Redesigning a minibinder against hemerythrin

Our binder covers a mostly helical surface of hemerythrin from Bacilli, where hydrophobic side chains lie among histidines and positively charged residues. Every structure and binding outcome we discuss comes from a prediction model, and none is measured.

Here is the target: MAGLERHEALQELSRHHHRALVLALQLRRATQENEADVKEAWLDFWKNGGHEHFIEEETLLLPLYAKVNEIKQNPDVMRMLLDHVSIRQLALMIECDEAKLEDLHQLGELLKEHVHFEEHELFPVMQSTIYEEDLAFMKPRFHEMIDACQKPL

Here is the starting binder, 94 residues long: NRELVKNWIRLEDFLARLFFVLDDLEDVEDLTEEQKKELEEDMDEAMEKYEELQKIKDKIRSGEFKGVESKLEKIEKELTKLKKKVDKLVEKIQ

Computed backbone of the complex, before any changes:
């Protein structure tokens, strides 16, 4: 695999993806012994930027992509949105204390596959086709929003 | 202790990037059994260090800073060694 240069405007979203993969591994390895700890780690991640990441993709990134690509029936856009809904459904089950161990494993696999799809298939196309002035517009908005949410400790 | 928080964030980011590399290698077709074992061992080590970082975050959040700097220094040394192992694994697979 060639080294893929991530456009500056998308780098913060990619950092969030890298952190999501840690959670994905914890979810995939969940056992009955650590199930409660893994659910707590997921909820902390989701509340502190994970869900907002999806909102940023849906409300900032995707509209700018729509200026240069027909998104109706676009398979990649449809996959992105369906994955976001599926992940939200599992997140709700965890929040409502309805998730079983198997649901944690399913979320981990889905999250891993979703991140790989965005990093290796979707983002490369988006950064090569979205107008450069729109990418420049996005950079400070992602950086600003994510920094505010990640001021943490 | 803004410097401790900055160091924690830097190390957490470093580790997350190692996870991304390891996770990509997991999807490579035709890994040898030795390569699969090395990959799993490196992923296990990465997860262990992540758990240590999360415990340190909890201490920082509670205002307990004693010993945090030395723990972060130890973790950084261990992550540097892990990165070298991961780099070698990448070279073997490519």
């Amino acid at each position: 695999m060639a080294g893929l240069e991530r456009h500056e405007a998308l780098q913060e979203l990619s950092r969030h993806h890298h952190r999501a993969l840690v959670l994905a591994l914890q979810l995939r390895r969940a056992t009955q012994e650590n199930e409660a700890d893994v659910k707590e780690a997921w909820l902390d991640f989701w509340k502190n930027g994970g869900h907002e990441h999806f909102i940023e993709e849906e409300t900032l990134l995707l509209p700018l992509y729509a200026k240069v690509n027909e998104i109706k029936q676009n398979p990649d856009v449809m996959r992105m949105l369906l994955d976001h809904v599926s992940i939200r459904q599992l997140a709700l089950m965890i929040e409502c204390d309805e998730a079983k161990l198997e649901d944690l494993h399913q979320l981990g696999e889905l999250l891993k596959e979703h991140v790989h799809f965005e990093e290796h298939e979707l983002f490369p196309v988006m950064q090569s086709t979205i107008y450069e002035e729109d990418l420049a517009f996005m950079k400070p908005r992602f950086h600003e929003m994510i920094d505010a949410c990640q001021k943490p400790l | 202790n803004r410097e401790l928080v900055k160091n924690w964030i830097r190390l957490e980011d470093f580790l997350a990037r190692l996870f991304f590399v390891l996770d990509d290698l997991e999807d490579v077709e035709d890994l040898t059994e030795e390569q699969k074992k090395e990959l799993e061992e490196d992923m296990d080590e990465a997860m262990e260090k992540y758990e240590e970082l999360q415990k340190i975050k909890d201490k920082i959040r509670s205002g307990e800073f004693k010993g945090v700097e030395s723990k972060l220094e130890k973790i950084e040394k261990e992550l540097t060694k892990l990165k070298k192992k991961v780099d070698k694994l990448v070279e073997k697979i490519q």

Two of its helices face the target. At each step, a script mutates the running best, and we compare the result with it. Mutations always refer to the binder, and they arrive in groups, so their individual effects remain inferences.

1. Here's the takeaway for p.Met47Leu and p.Asp58Lys: predicted binding improves. On the second helix, leucine inherits methionine's contacts with target Leu25 and Gln26, while position 58 stays out of the interface. Binder Phe19 also reaches target Leu21, but these modest differences don't clearly explain the gain. We carry both mutations forward.

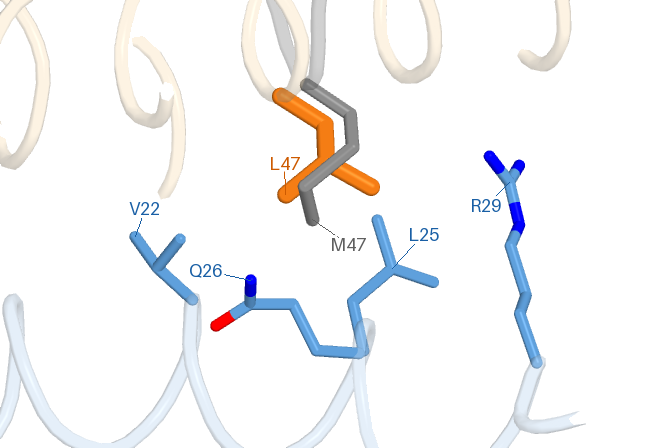
Here is p.Met47Leu near target Leu25 and Gln26, with the old side chain gray, the new one orange and target residues blue. Each close-up shows one of several predicted models, with close polar atoms joined by dashes; only those that persist from model to model count as bonds in the text.

2. Combining p.Val5Tyr, p.Lys6Met and p.Leu47Thr is unfavorable for predicted binding. On the first helix, Tyr5 keeps target Cys149 but loses Gln150, which Met6 only grazes. Threonine, shorter and more polar than leucine, hardly reaches target Leu25 and Gln26, probably leaving that patch underfilled. The running best stands.

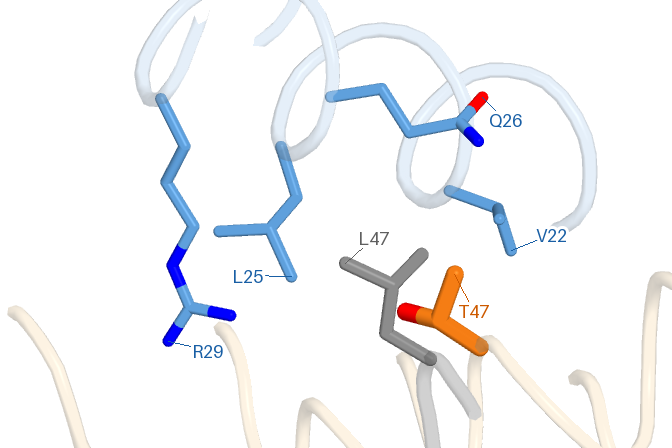
We see p.Leu47Thr beside target Leu25 and Gln26.

3. Together, p.Asp23Asn, p.Glu26Phe and p.Asp27Glu sharply weaken modelled binding. Look at what the original acids do: all three form salt bridges with target Lys112, two with Arg28, and two hydrogen-bond to His116. Now Asn23 keeps only target Leu21, Phe26 has no lasting partner, and Glu27 makes only faint contact. Dismantling that polar network is the likely cost.

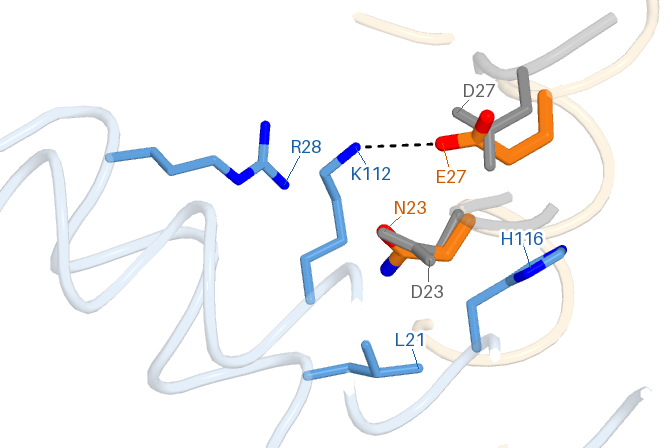
This view places p.Asp23Asn and p.Asp27Glu among target Leu21, Arg28, Lys112 and His116.

4. The takeaway for p.Ala16Gly and p.Asp24Lys is that predicted binding deteriorates. Glycine removes the methyl group resting on target His18, and it tends to destabilize helices. Lys24 still touches target His120, but without aspartate's hydrogen bond. Either loss could matter.

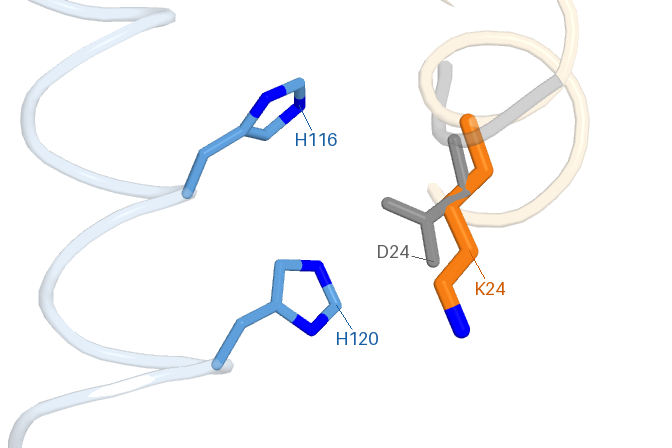
Here is p.Asp24Lys with target His116 and His120.

5. The set p.Ile9Leu, p.Leu47Asp and p.Arg61Tyr is strongly unfavorable for computed binding. Leu9 loses contact with target Ile146, and Tyr61 trades a hydrogen bond to the backbone of target Ala148 for contact with Pro152. Asp47 scarcely reaches target Leu25, and a short, charged side chain seems a poor partner for that hydrophobic spot.

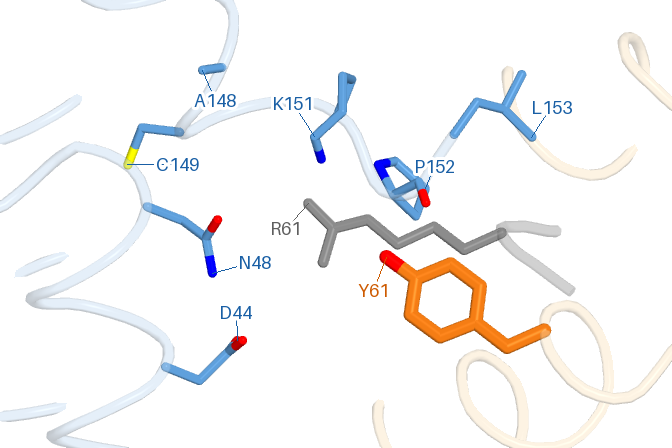
We see p.Arg61Tyr near target Ala148 and Pro152.

6. Introducing p.Ala16Lys, p.Arg17Tyr and p.Tyr50Ile greatly weakens predicted binding. The model cannot place the binder reliably, so we have no new contacts to read. Beforehand, Ala16 sits against target His18, Arg17 brushes it, and Tyr50 covers target Val22. Lysine may crowd alanine's space, and isoleucine may lack tyrosine's reach.

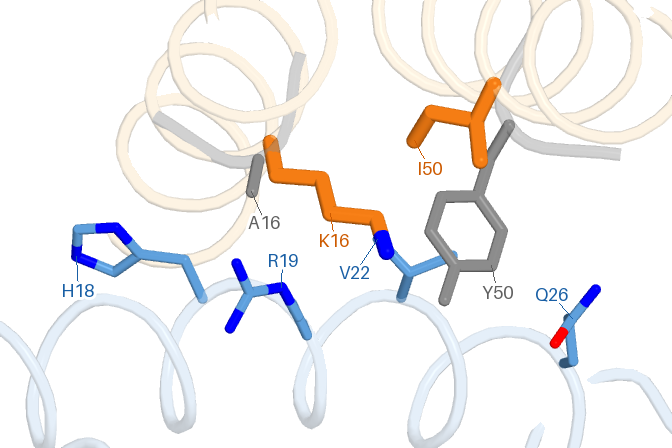
Here are p.Ala16Lys and p.Tyr50Ile with target His18, Arg19 and Val22.

7. Here's the takeaway for p.Val5Asp, p.Glu40Tyr and p.Ser62Trp: modelled binding holds roughly steady. Asp5 exchanges contacts with target Cys149 and Gln150 for a hydrogen bond to the Leu153 backbone. Position 40 skims target Arg29 either way, and position 62 stays clear. These margins seem tolerant, but we keep the running best.

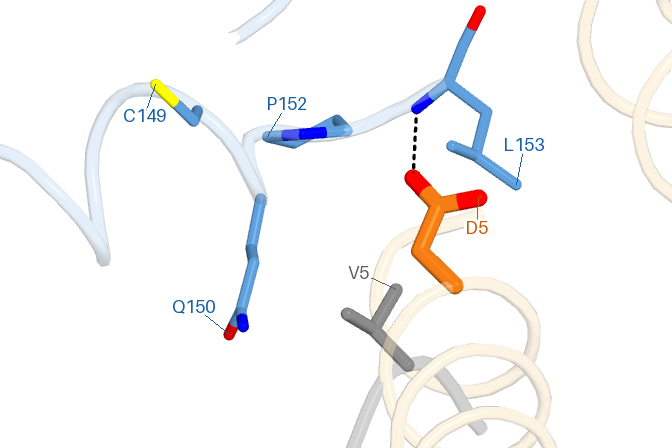
This view shows p.Val5Asp near target Cys149, Gln150 and Leu153.

8. The combination of p.Phe19Tyr, p.Asp27Glu and p.Arg61His is unfavorable for predicted binding. Tyr19 preserves contacts with target Leu21, Val22 and Leu25, and Glu27 keeps its bonds to Lys112 and His116. However, His61 drops the hydrogen bond to target Ala148, and binder Asp23 loses its salt bridge to target Arg28. Those losses may explain the decline.

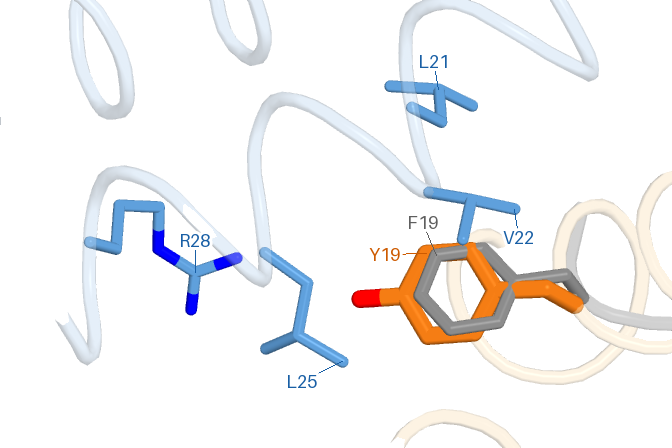
We see p.Phe19Tyr beside target Leu21, Val22 and Leu25.

9. Pairing p.Arg17Tyr with p.Asp23Tyr weakens computed binding. Tyr17 moves from the edge of target His18 to Met1. Tyr23 looks busy, hydrogen-bonding to target Arg28 and the backbone of Leu21 and Leu25, yet it gives up aspartate's salt bridges and its bond to His116. New contacts, we infer, need not compensate for old ones.

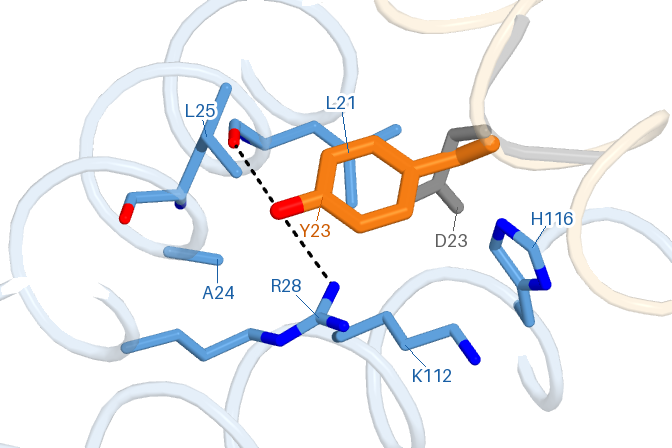
Here is p.Asp23Tyr among target Leu21, Leu25, Arg28 and His116.

10. For p.Asp13Pro, p.Leu47Ala and p.Arg61Lys, the takeaway is that predicted binding deteriorates badly. No trustworthy complex emerges. Asp13 only brushes target Arg15, but proline could disrupt the first helix. Alanine offers target Leu25 little to rest against, and lysine may not reproduce arginine's bond to target Ala148.

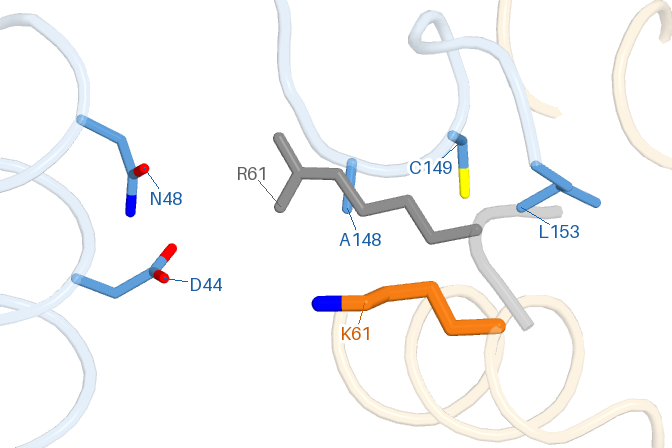
This view shows p.Arg61Lys near target Ala148 and Cys149.

11. Together, p.Ala16Asp, p.Phe20Tyr and p.Gly63Leu are unfavorable for modelled binding. Asp16 keeps target His18 and adds a salt bridge to Arg19, while Tyr20 keeps His18 and Leu21 but loses Glu119. Position 63, in a loop, stays off the target. Perhaps burying extra polar groups costs more than the bridge returns.

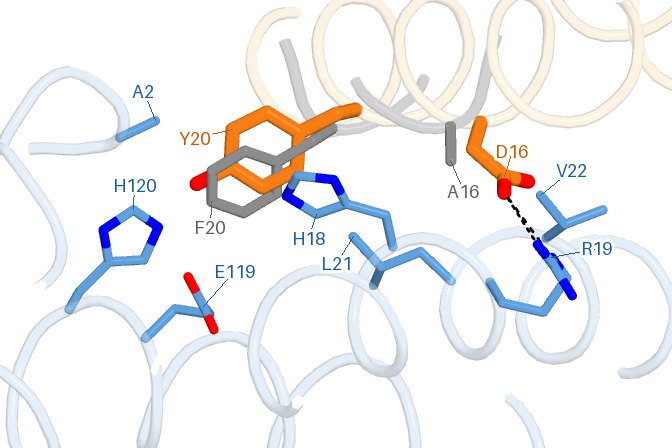
We see p.Phe20Tyr and p.Ala16Asp with target His18, Arg19, Leu21 and Glu119.

12. The pair p.Val5Leu and p.Asp23Met weakens predicted binding. Leu5 has a looser hold on target Cys149 and Gln150. Met23 still lies against target Leu21 and Lys112, but forms neither the salt bridges nor the hydrogen bond to His116. Hydrophobic contact alone seems insufficient here.

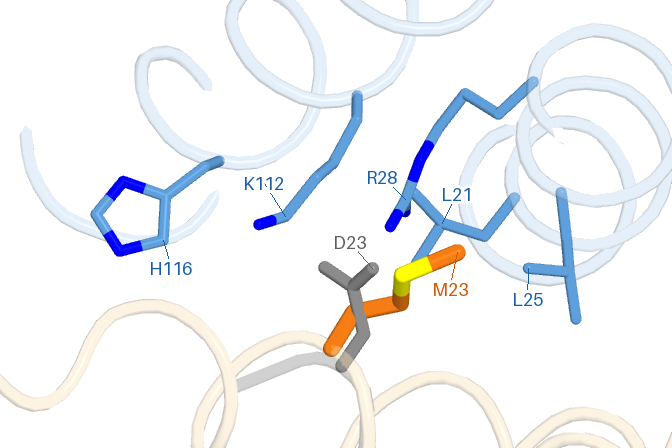
Here is p.Asp23Met among target Leu21, Lys112 and His116.

13. Here's the takeaway for p.Glu26Arg, p.Glu51Asp and p.Arg61Leu: computed binding deteriorates steeply. Arg26 replaces two salt bridges with a positive charge beside target Arg28, a plausible source of repulsion. Asp51 loses a faint contact with target Gln26, and Leu61 swaps the Ala148 hydrogen bond for contact with Leu153. The whole binder also moves.

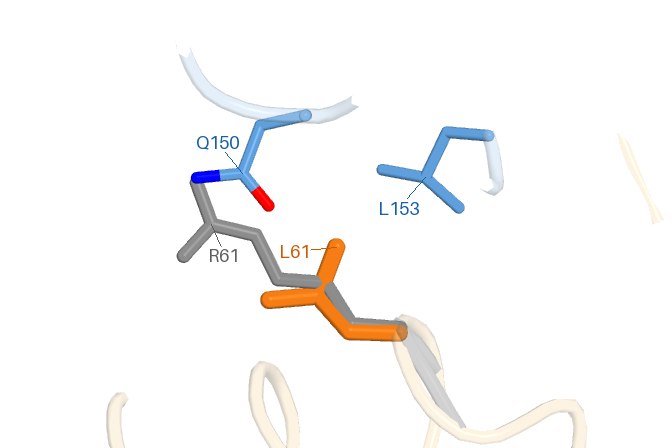
This view shows p.Arg61Leu near target Gln150 and Leu153, with the old binder laid onto the new pose.

14. The set p.Asp23Ser, p.Leu47Met and p.Lys57Arg is favorable for predicted binding. Ser23 sheds both salt bridges but, unlike asparagine, tyrosine or methionine, keeps the hydrogen bond to target His116. That bond may matter more than the charge. The restored Met47 adds target Val22 to Leu25 and Gln26, and position 57 moves from target Cys149 to Leu153. This becomes the running best.

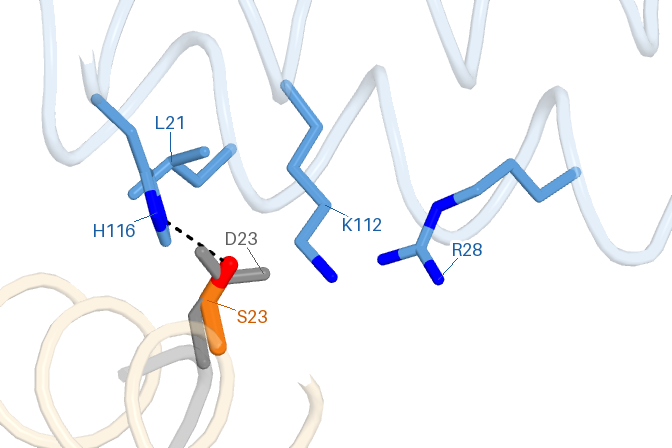
We see p.Asp23Ser with target Arg28, Lys112 and His116.

15. Combining p.Met43Asp, p.Asp44Trp and p.Tyr50Phe severely weakens modelled binding. Asp43 takes over the salt bridge to target Arg29 that Trp44 cannot make, but puts a charge against target Leu25, probably an uncomfortable match. Phe50 keeps target Val22 and adds Gln26, so its contacts reveal no obvious penalty.

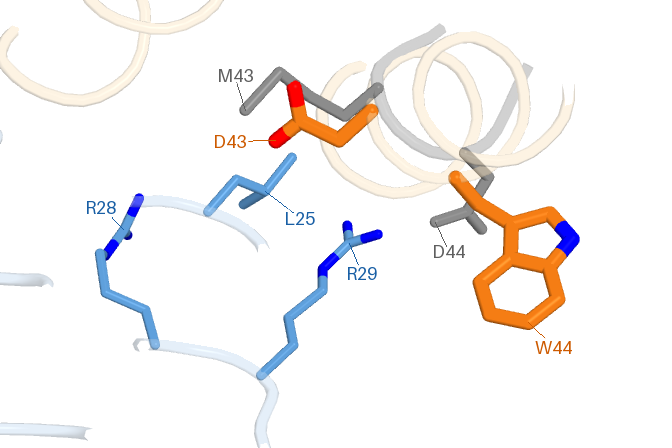
Here are p.Met43Asp and p.Asp44Trp beside target Leu25 and Arg29.

16. The takeaway for p.Glu12Arg, p.Phe19Tyr and p.Arg57Phe is that predicted binding improves. The binder settles into a different position. Arg12 gives up a salt bridge to target Arg19 and lies against Met145, despite the positive Arg15 nearby. Tyr19 trades target Leu25 for His18 and Leu21, keeping Val22, and Phe57 leaves Leu153 for the hydrophobic Ile146 and Cys149. Since Tyr19 also appears in step 8, any benefit probably depends on its companions. We carry all three forward.

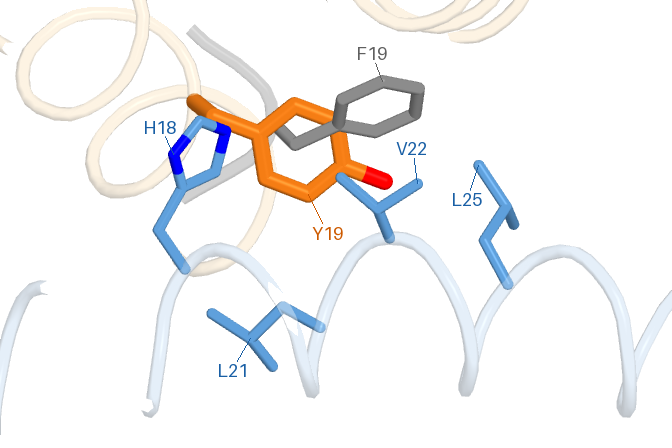
This view shows p.Phe19Tyr with target His18, Leu21, Val22 and Leu25.

17. The group p.Arg12Gln, p.Arg17Val and p.Glu51Leu is strongly unfavorable for computed binding. Gln12 loses target Met145, and Val17 loses both a contact with target Leu4 and a salt bridge to Glu5. Position 51 only skims target Gln26 either way. The binder moves again, suggesting that the long arginines help hold it in place.

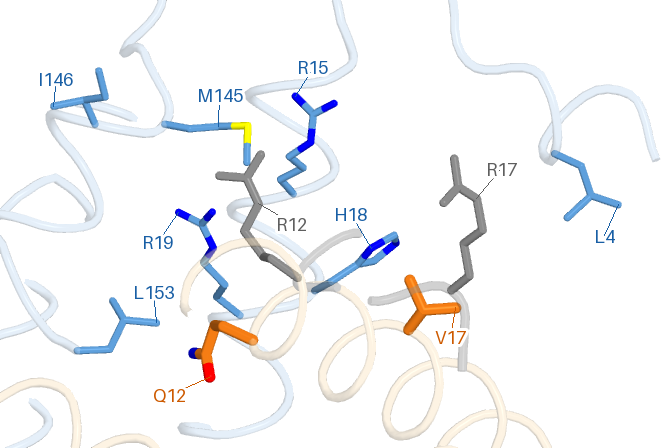
We see p.Arg12Gln and p.Arg17Val near target Leu4, Arg19 and Met145.

Our best design, then, comes from step 16. Its predicted binding is far better than at the start, and its interface is modelled with confidence. It carries p.Glu12Arg, p.Phe19Tyr, p.Asp23Ser, p.Lys57Phe and p.Asp58Lys.

Here is its sequence: NRELVKNWIRLRDFLARLYFVLSDLEDVEDLTEEQKKELEEDMDEAMEKYEELQKIFKKIRSGEFKGVESKLEKIEKELTKLKKKVDKLVEKIQ

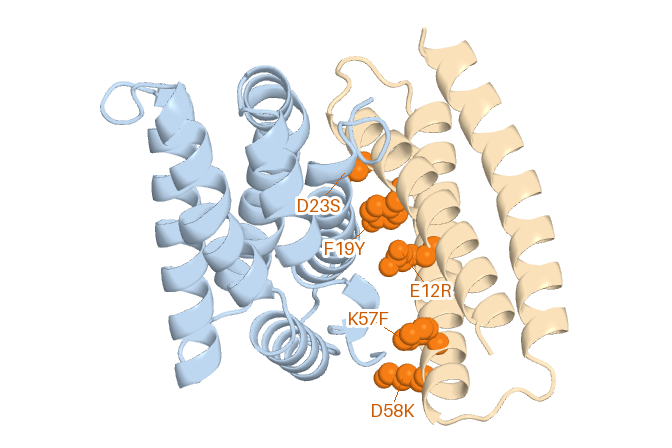
The whole final complex has the target in pale blue, the binder in pale orange and side chains that differ from the start as orange spheres.

So what does this target want? The predictions favor a largely hydrophobic center, with the binder's small Ala16 and aromatic Tyr19, Phe20 and Tyr50 around target His18, Leu21 and Val22. They favor methionine at binder position 43 and methionine or leucine at 47 against target Leu25, with Trp8 and Phe57 covering target Ile146.

Around that center, they favor acids at binder positions 26, 27 and 44, facing target Arg28, Lys112 and Arg29 respectively. Short hydrogen-bonding side chains suit 23 and 24, facing target His116 and His120. In the final arrangement, arginines at 12 and 17 reach target Met145 and Glu5.

The predictions argue against charges facing target Leu25, short side chains at binder position 47, bulk at 23, a positive charge at 26, and glycine or proline within the first helix. Because these mutations come in groups, treat each preference as a hypothesis to test.